Client: The target is an archaeal 2,5-diketo-D-gluconic acid reductase A: MNLCDKKISSIGLGTWKMGGDYWTPGHGNDNVYIEAIKYTINKGINLIDTAEMYGGGHTEEIVGKAVADFDRESLFITTKVWPNHLKYDDTIKSALASLKRLNTKYIDLYLIHWPNPDVKVEETISAMEKLIDMGVVRCIGVSNFDVKLLDQAIHSTKKYEIVANQIQYSIYRLTPERDVIPFAEKNKVTIIAYSPLGQGSISSESRLKDIALKYGKTQAQVALAYLKRRSIPIPKAVQKTHIDEIADVMKFDLRDEDYNEIRKRFS

The starting minibinder is: HYTKEDEGIGRVAFGKFAYLLKNDPNEAKELAKTLTKRQVTAMSYEAKKTGDYSAMGMLKMMVLELNPAITDDDINAVFNRLMRR

Computed backbone of the complex, before any changes:
């Protein structure tokens, strides 16, 4: 599929907790995460999602080291600005700091991580459009925006478009299908699904066992195959077996009958 | 509606959360696991009042990760109310 005029994988890699916990950097496992990201890219996943907040910026450094020897134009790197940096100059400074940590000349997709009620979305969008003009960002989007805020963001651009909204979306949270997903589809905004497997019980999800068996797949693979119809899921994976599991989702599709049955069971 | 009782709830809970973020992040996580929707709403108003948007973002992320009783829709509802001011 295409995003920002680049061909991207139908599944991406989330990097939350690689290199730290919240704002606290953790350096003890860097090589493990670097190798996991390299392995993921070699399996055909080229969308790598990170943020300035992750590990206090250290996660972006890990991503930068992992991708250094890959062809940059073959990769799609997404990062995000934290809500305390949404004033014009702070957005510019945060993006340039992210470029430095990522050790790259440009970001493919730059997102507002969370909205800030004291900063007009138009001001932040104006800074993000400036970053495109400077050649350091290719496309811009938002995260955690509902229909009202997404509509406001779409109408706040003067030169470019809002191309993505990253939201929580999993079979355990199908409520975005009622409003924000249809709205995004109508406006050609790509949904990126974070926490797509929920909070950690997908492997024991009995309501998917029969369908998983029918396809010769795991419950996690079936759940991701459901979500990839209307979004780009960005699951986290570090172990090679889990990376193989999520990468295999790019190789199969649910039939409409099974897709509709999953929606029925989890609605 | 936001009440004077809610203001007191927000000041105490957010003050403790912001302190713990700085001084004992594991306890900030434990606190986040126990917050109610009312507490998160009140804390978000206090964060806006004090201008501590980094702590506000941390509250949202910790609650969404650690507290299954609170959803993205709950957070957005609070945000929409804050934007009307």
């Amino acid at each position: 599929m295409n995003l920002c005029d680049k061909k991207i994988s139908s599944i991406g890699l989330g990097t939350w907790k690689m290199g730290g916990d919240y704002w606290t950097p953790g350096h003890g496992n860097d090589n493990v995460y670097i190798e996991a990201i390299k392995y993921t890219i070699n399996k055909g996943i080229n969308l790598i999602d990170t943020a300035e907040m992750y590990g206090g910026g250290h996660t972006e450094e890990i991503v930068g080291k992992a991708v250094a020897d890959f062809d940059r134009e073959s990769l799609f790197i997404t990062t995000k600005v934290w809500p305390n940096h949404l004033k014009y100059d702070d957005t510019i400074k945060s993006a340039l700091a992210s470029l430095k940590r990522l050790n790259t000349k440009y970001i493919d997709l730059y997102l507002i991580h969370w909205p800030n009620p004291d900063v007009k979305v138009e001001e932040t969008i104006s800074a993000m459009e400036k970053l495109i003009d400077m050649g350091v960002v290719r496309c811009i989007g938002v995260s955690n925006f509902d229909v009202k805020l997404l509509d406001q963001a779409i109408h706040s651009t003067k030169k470019y478009e809002i191309v993505a909204n990253q939201i929580q979306y999993s079979i355990y949270r199908l409520t975005p299908e009622r409003d924000v997903i249809p709205f995004a589809e109508k406006n050609k905004v790509t949904i990126i699904a974070y926490s797509p497997l929920g909070q950690g019980s997908i492997s024991s999800e009995s309501r998917l066992k029969d369908i998983a068996l029918k396809y010769g797949k795991t419950q996690a693979q079936v759940a991701l195959a459901y979500l990839k119809r209307r979004s780009i899921p960005i699951p986290k994976a570090v172990q090679k077996t889990h990376i193989d599991e999520i990468a295999d989702v790019m190789k199969f599709d649910l039939r409409d009958e099974d897709y509709n049955e999953i929606r029925k069971r989890f609605s | 509606h936001y009440t004077k009782e809610d203001e007191g709830i927000g000041r105490v809970a957010f003050g403790k959360f912001a302190y713990l973020l700085k001084n004992d992040p594991n306890e900030a996580k434990e606190l986040a696991k126990t917050l109610t929707k009312r507490q998160v709403t009140a804390m978000s108003y206090e964060a806006k009042k004090t201008g501590d948007y980094s702590a506000m973002g941390m509250l949202k992320m910790m609650v969404l990760e650690l507290n299954p009783a609170i959803t993205d829709d709950d957070i957005n509802a609070v945000f929409n109310r804050l934007m009307r001011r």

Consultant: All structures and binding effects here are computed, and none has been tested experimentally.

Client: Binder M61 packs against target W16, M53, W82 and W114, while binder D72 grazes target Q168 and R173. Are M61->E and D72->A together expected to increase affinity?

Consultant: Yes, a large increase is expected, and this becomes the template. E61 lies against target Y22 and M53 and hydrogen-bonds to H113 and W114. Binder I75 also reaches W114, while A72 remains peripheral. The hydrogen bonds probably help, though neither edit is isolated.

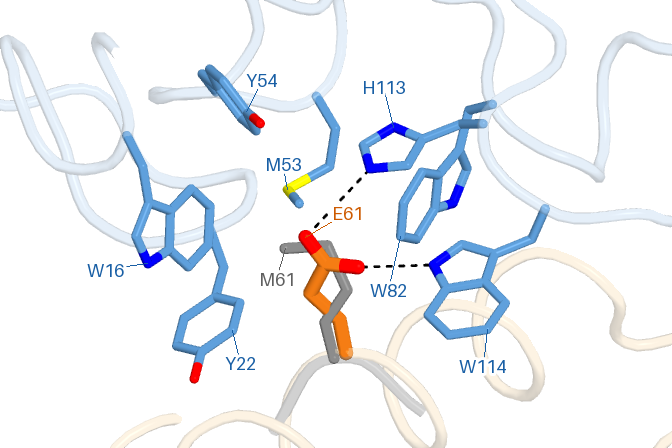
M61->E, old side chain gray and new orange, with target residues including Y22, M53, H113 and W114 in blue. Throughout, dashed lines are the polar contacts of just the one model drawn; the text follows the consensus of the predictions, so the two can differ.

Client: Binder K60 rests on target W114, and binder N80 hydrogen-bonds to target D146. Characterise the effect of K60->I with N80->D.

Consultant: Strongly unfavourable: predicted binding suffers. I60 still meets W114, but D80 trades the hydrogen bond for a negative charge beside D146. Repulsion is plausible, although the branched isoleucine may contribute.

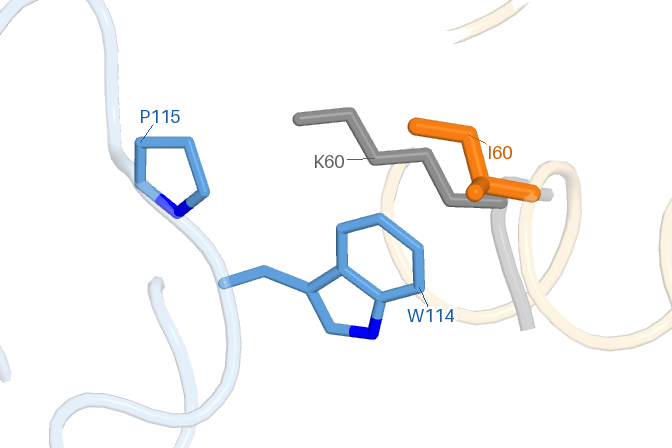
K60->I beside target W114 and P115.

Client: Binder L64 touches target W114 and has a backbone hydrogen bond with Q199. Can you tell me whether L64->R damages the interface?

Consultant: Yes, binding is predicted to suffer greatly, even though R64 contacts target W114 and Y194 and hydrogen-bonds to S195. Partly burying a charge may cost more than those contacts repay.

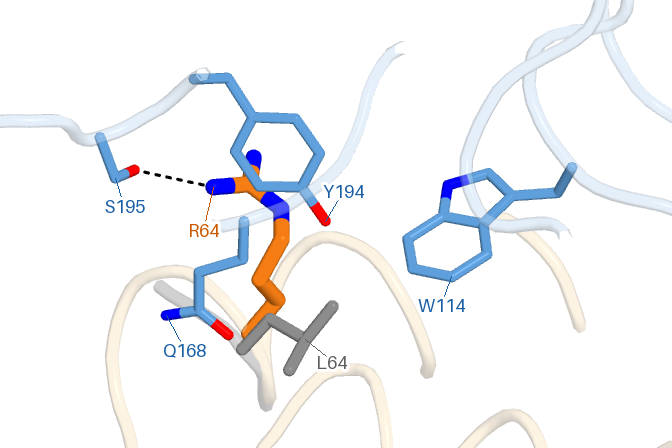
L64->R among target W114, Q168, Y194 and S195.

Client: Binder M83 sits against target P117. Is M83->Y expected to increase affinity?

Consultant: No; essentially no change is expected, so M83 stays. Y83 spreads over target P115, N116, P117 and L149, hydrogen-bonding to the N116 backbone. However, binder M56 and F79 lose contact with P117, which may cancel the gain.

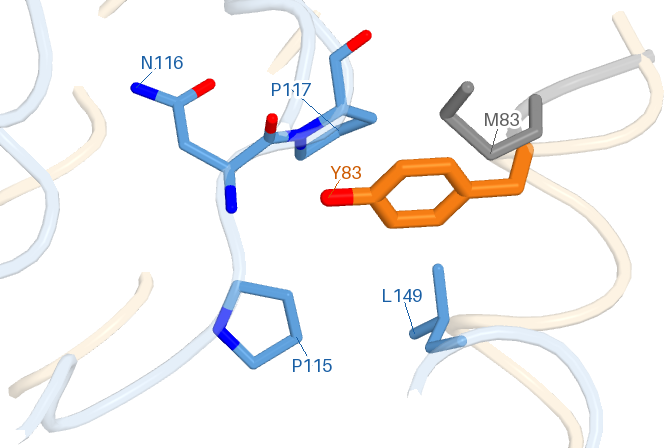
M83->Y with target P115, N116, P117 and L149.

Client: Binder K48 touches target P117 and forms a salt bridge with D118. Binder S54 hydrogen-bonds to target W82 and touches N84. How would you characterise K48->N with S54->Y?

Consultant: Very unfavourable for predicted binding. No reliable bound arrangement emerges, so there are no new contacts to interpret. Losing the salt bridge or crowding the serine's site could each be responsible.

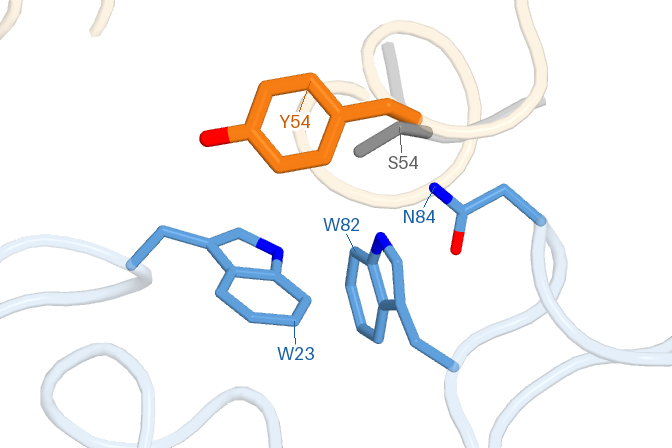
S54->Y laid onto the template's pose, near target W23, W82 and N84.

Client: Binder N76 lies against target D146. Does N76->E damage the interface?

Consultant: No, predicted binding holds, and the template keeps N76. E76 forms a salt bridge with target R173 instead of touching D146, perhaps an even exchange.

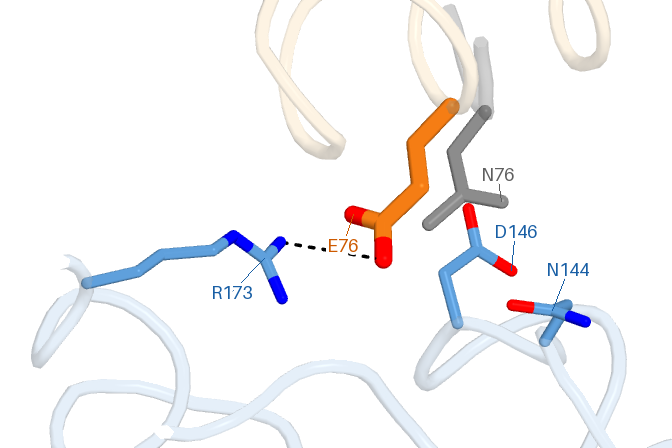
N76->E with target N144, D146 and R173.

Client: Binder L82, on helix 5, contacts target P117. Should we expect higher affinity from L82->Y?

Consultant: No; a large decrease is expected. Y82 finds no stable partner, binder M56 loses target P117, and binder Y53 loses target N84. The larger ring probably cannot reproduce leucine's fit against the proline.

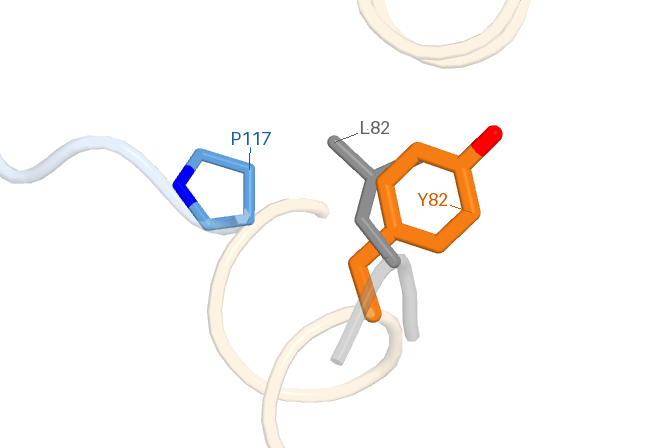
L82->Y near target P117.

Client: Binder D73 forms a salt bridge with target R173 and a hydrogen bond with T175. Characterise D73->N.

Consultant: Unfavourable: modelled binding weakens. N73 only brushes T175, and both interactions disappear. Since asparagine is about the size of aspartate, the negative charge is probably what matters.

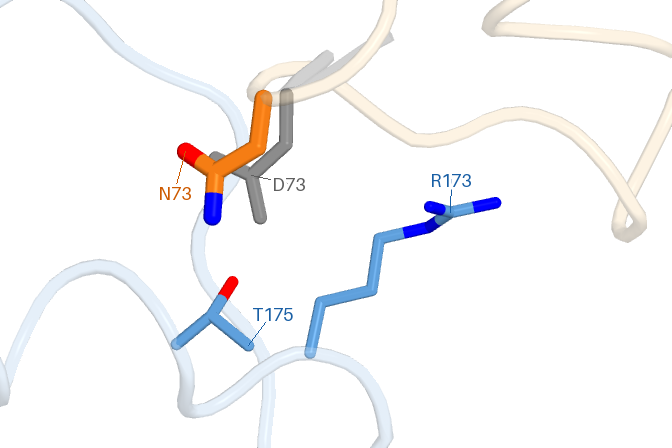
D73->N beside target R173 and T175.

Client: Binder M62, on helix 4, leans on target Y22. Would M62->F harm the interface?

Consultant: Yes, predicted binding suffers badly. F62 still meets Y22, while binder M56 loses target P117. The contacts hardly explain so large a drop; perhaps the rigid ring shifts the helix where flexible methionine adapts.

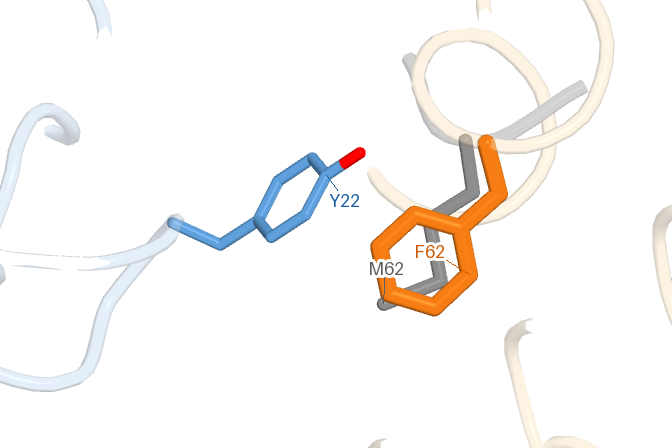
M62->F beside target Y22.

Client: Returning to binder L64, against target W114, is L64->Q expected to raise affinity?

Consultant: No; a decrease is expected. Q64 touches target W114, Q168 and Y194 and hydrogen-bonds to Y194. Like arginine, it adds contacts yet fares worse, suggesting this aromatic patch prefers a nonpolar partner.

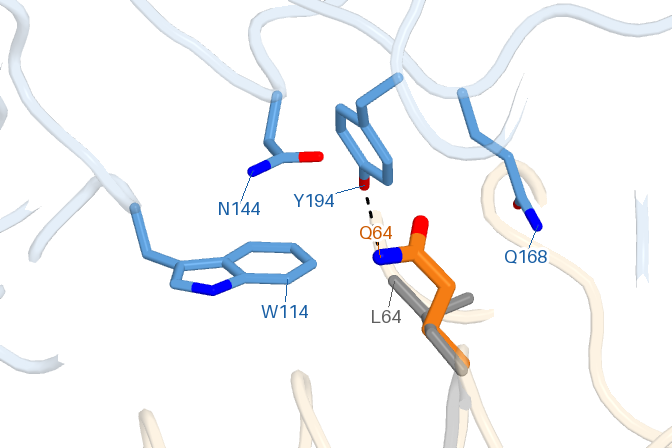
L64->Q among target W114, N144, Q168 and Y194.

Client: Binder P25, in helix 2, has no lasting contact with the target. What is the effect of P25->L?

Consultant: Favourable: predicted binding improves, and this variant becomes the template. L25 reaches target D21. The added packing may help, as may replacing proline with a residue better suited to a helix.

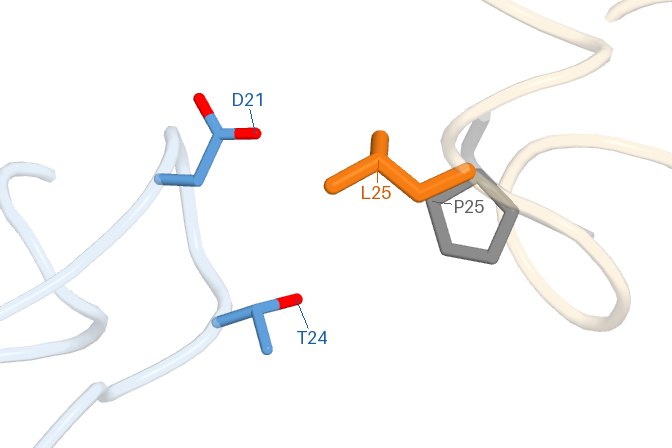
P25->L near target D21 and T24.

Client: Binder K60 still rests on target W114. Can you tell me whether K60->Y damages the interface?

Consultant: No, it is predicted to benefit binding, and joins the template. Y60 keeps the W114 contact, plausibly offering the tryptophan a broader surface. Binder L64, A72 and D73 gain interactions with target Y194, Q168 and T175 respectively, though binder K48 loses some packing against target D118.

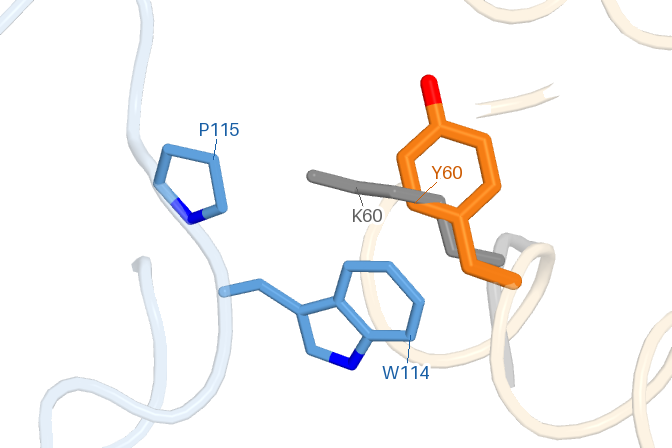
K60->Y beside target W114 and P115.

Client: Binder S54 contacts target W82 and N84, while binder E65 forms a salt bridge with target K17 and a hydrogen bond with Y22. Are S54->Q and E65->V expected to increase affinity?

Consultant: No; a decrease is expected. Q54 hydrogen-bonds to W82 and N84 and reaches target W23, but V65 merely skims target Y22 and Q199. Losing the glutamate's interactions may outweigh any gain, though the edits cannot be judged separately.

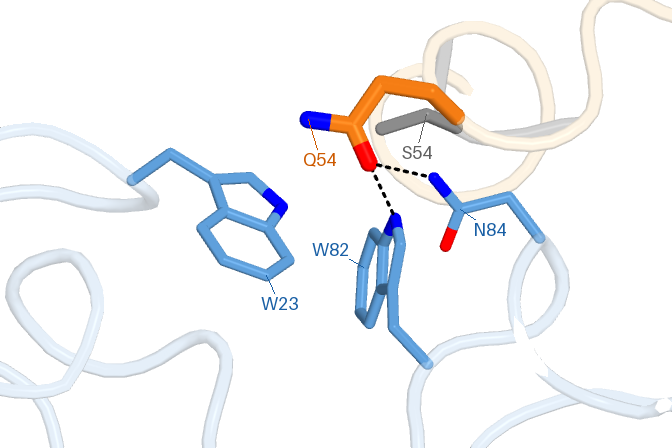
S54->Q with target W23, W82 and N84.

Client: Binder A69, in a loop, has no steady target partner, and binder M83 touches target P117. Characterise A69->L with M83->L.

Consultant: Neutral: predicted binding is about the same, so neither is kept. L69 remains unengaged, and L83 adds target L149 without evident benefit.

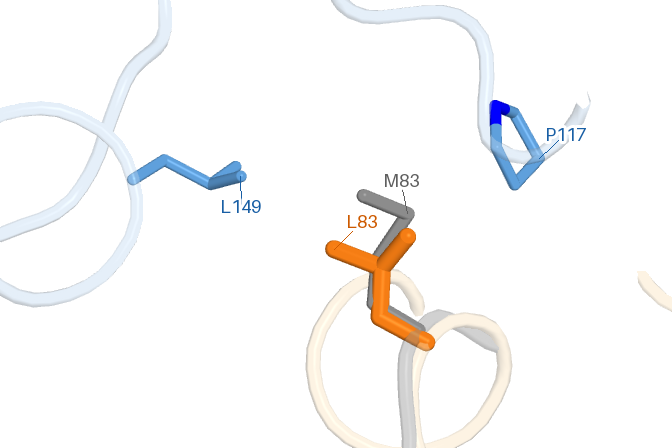
M83->L beside target P117 and L149.

Client: Which variant ranks highest overall?

Consultant: The one carrying P25->L, K60->Y, M61->E and D72->A, with a confidently modelled interface and far better predicted binding than the start: HYTKEDEGIGRVAFGKFAYLLKNDLNEAKELAKTLTKRQVTAMSYEAKKTGDYSAMGMLYEMVLELNPAITADDINAVFNRLMRR

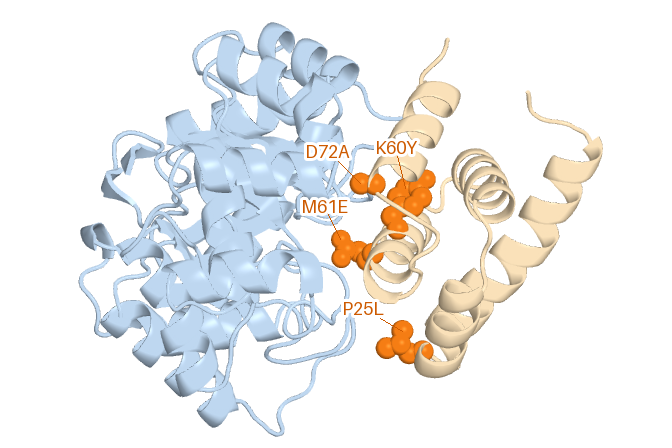
The whole complex, target pale blue and binder pale orange, with side chains that differ from the start as orange spheres.

Client: What does this target want from a binder?

Consultant: The predictions favour an interface carried mainly by binder helices 4 and 5. Around target W114, they favour aromatic Y60, nonpolar L64 and probably a hydrogen-bond acceptor such as E61. Binder M62 suits target Y22, binder L82 suits target P117, and binder L25 extends the packing to target D21.

They also favour complementary charges: binder D73 with target R173 and, on evidence from paired edits only, binder E65 with target K17 and binder K48 with target D118. Binder positions 76 and 83 tolerate some variation.

On the binder, they argue against polar side chains at 64, aromatic rings at 62 or 82 and, less certainly, bulk at 54 or an acid at 80. Extra contacts alone do not ensure better predicted binding.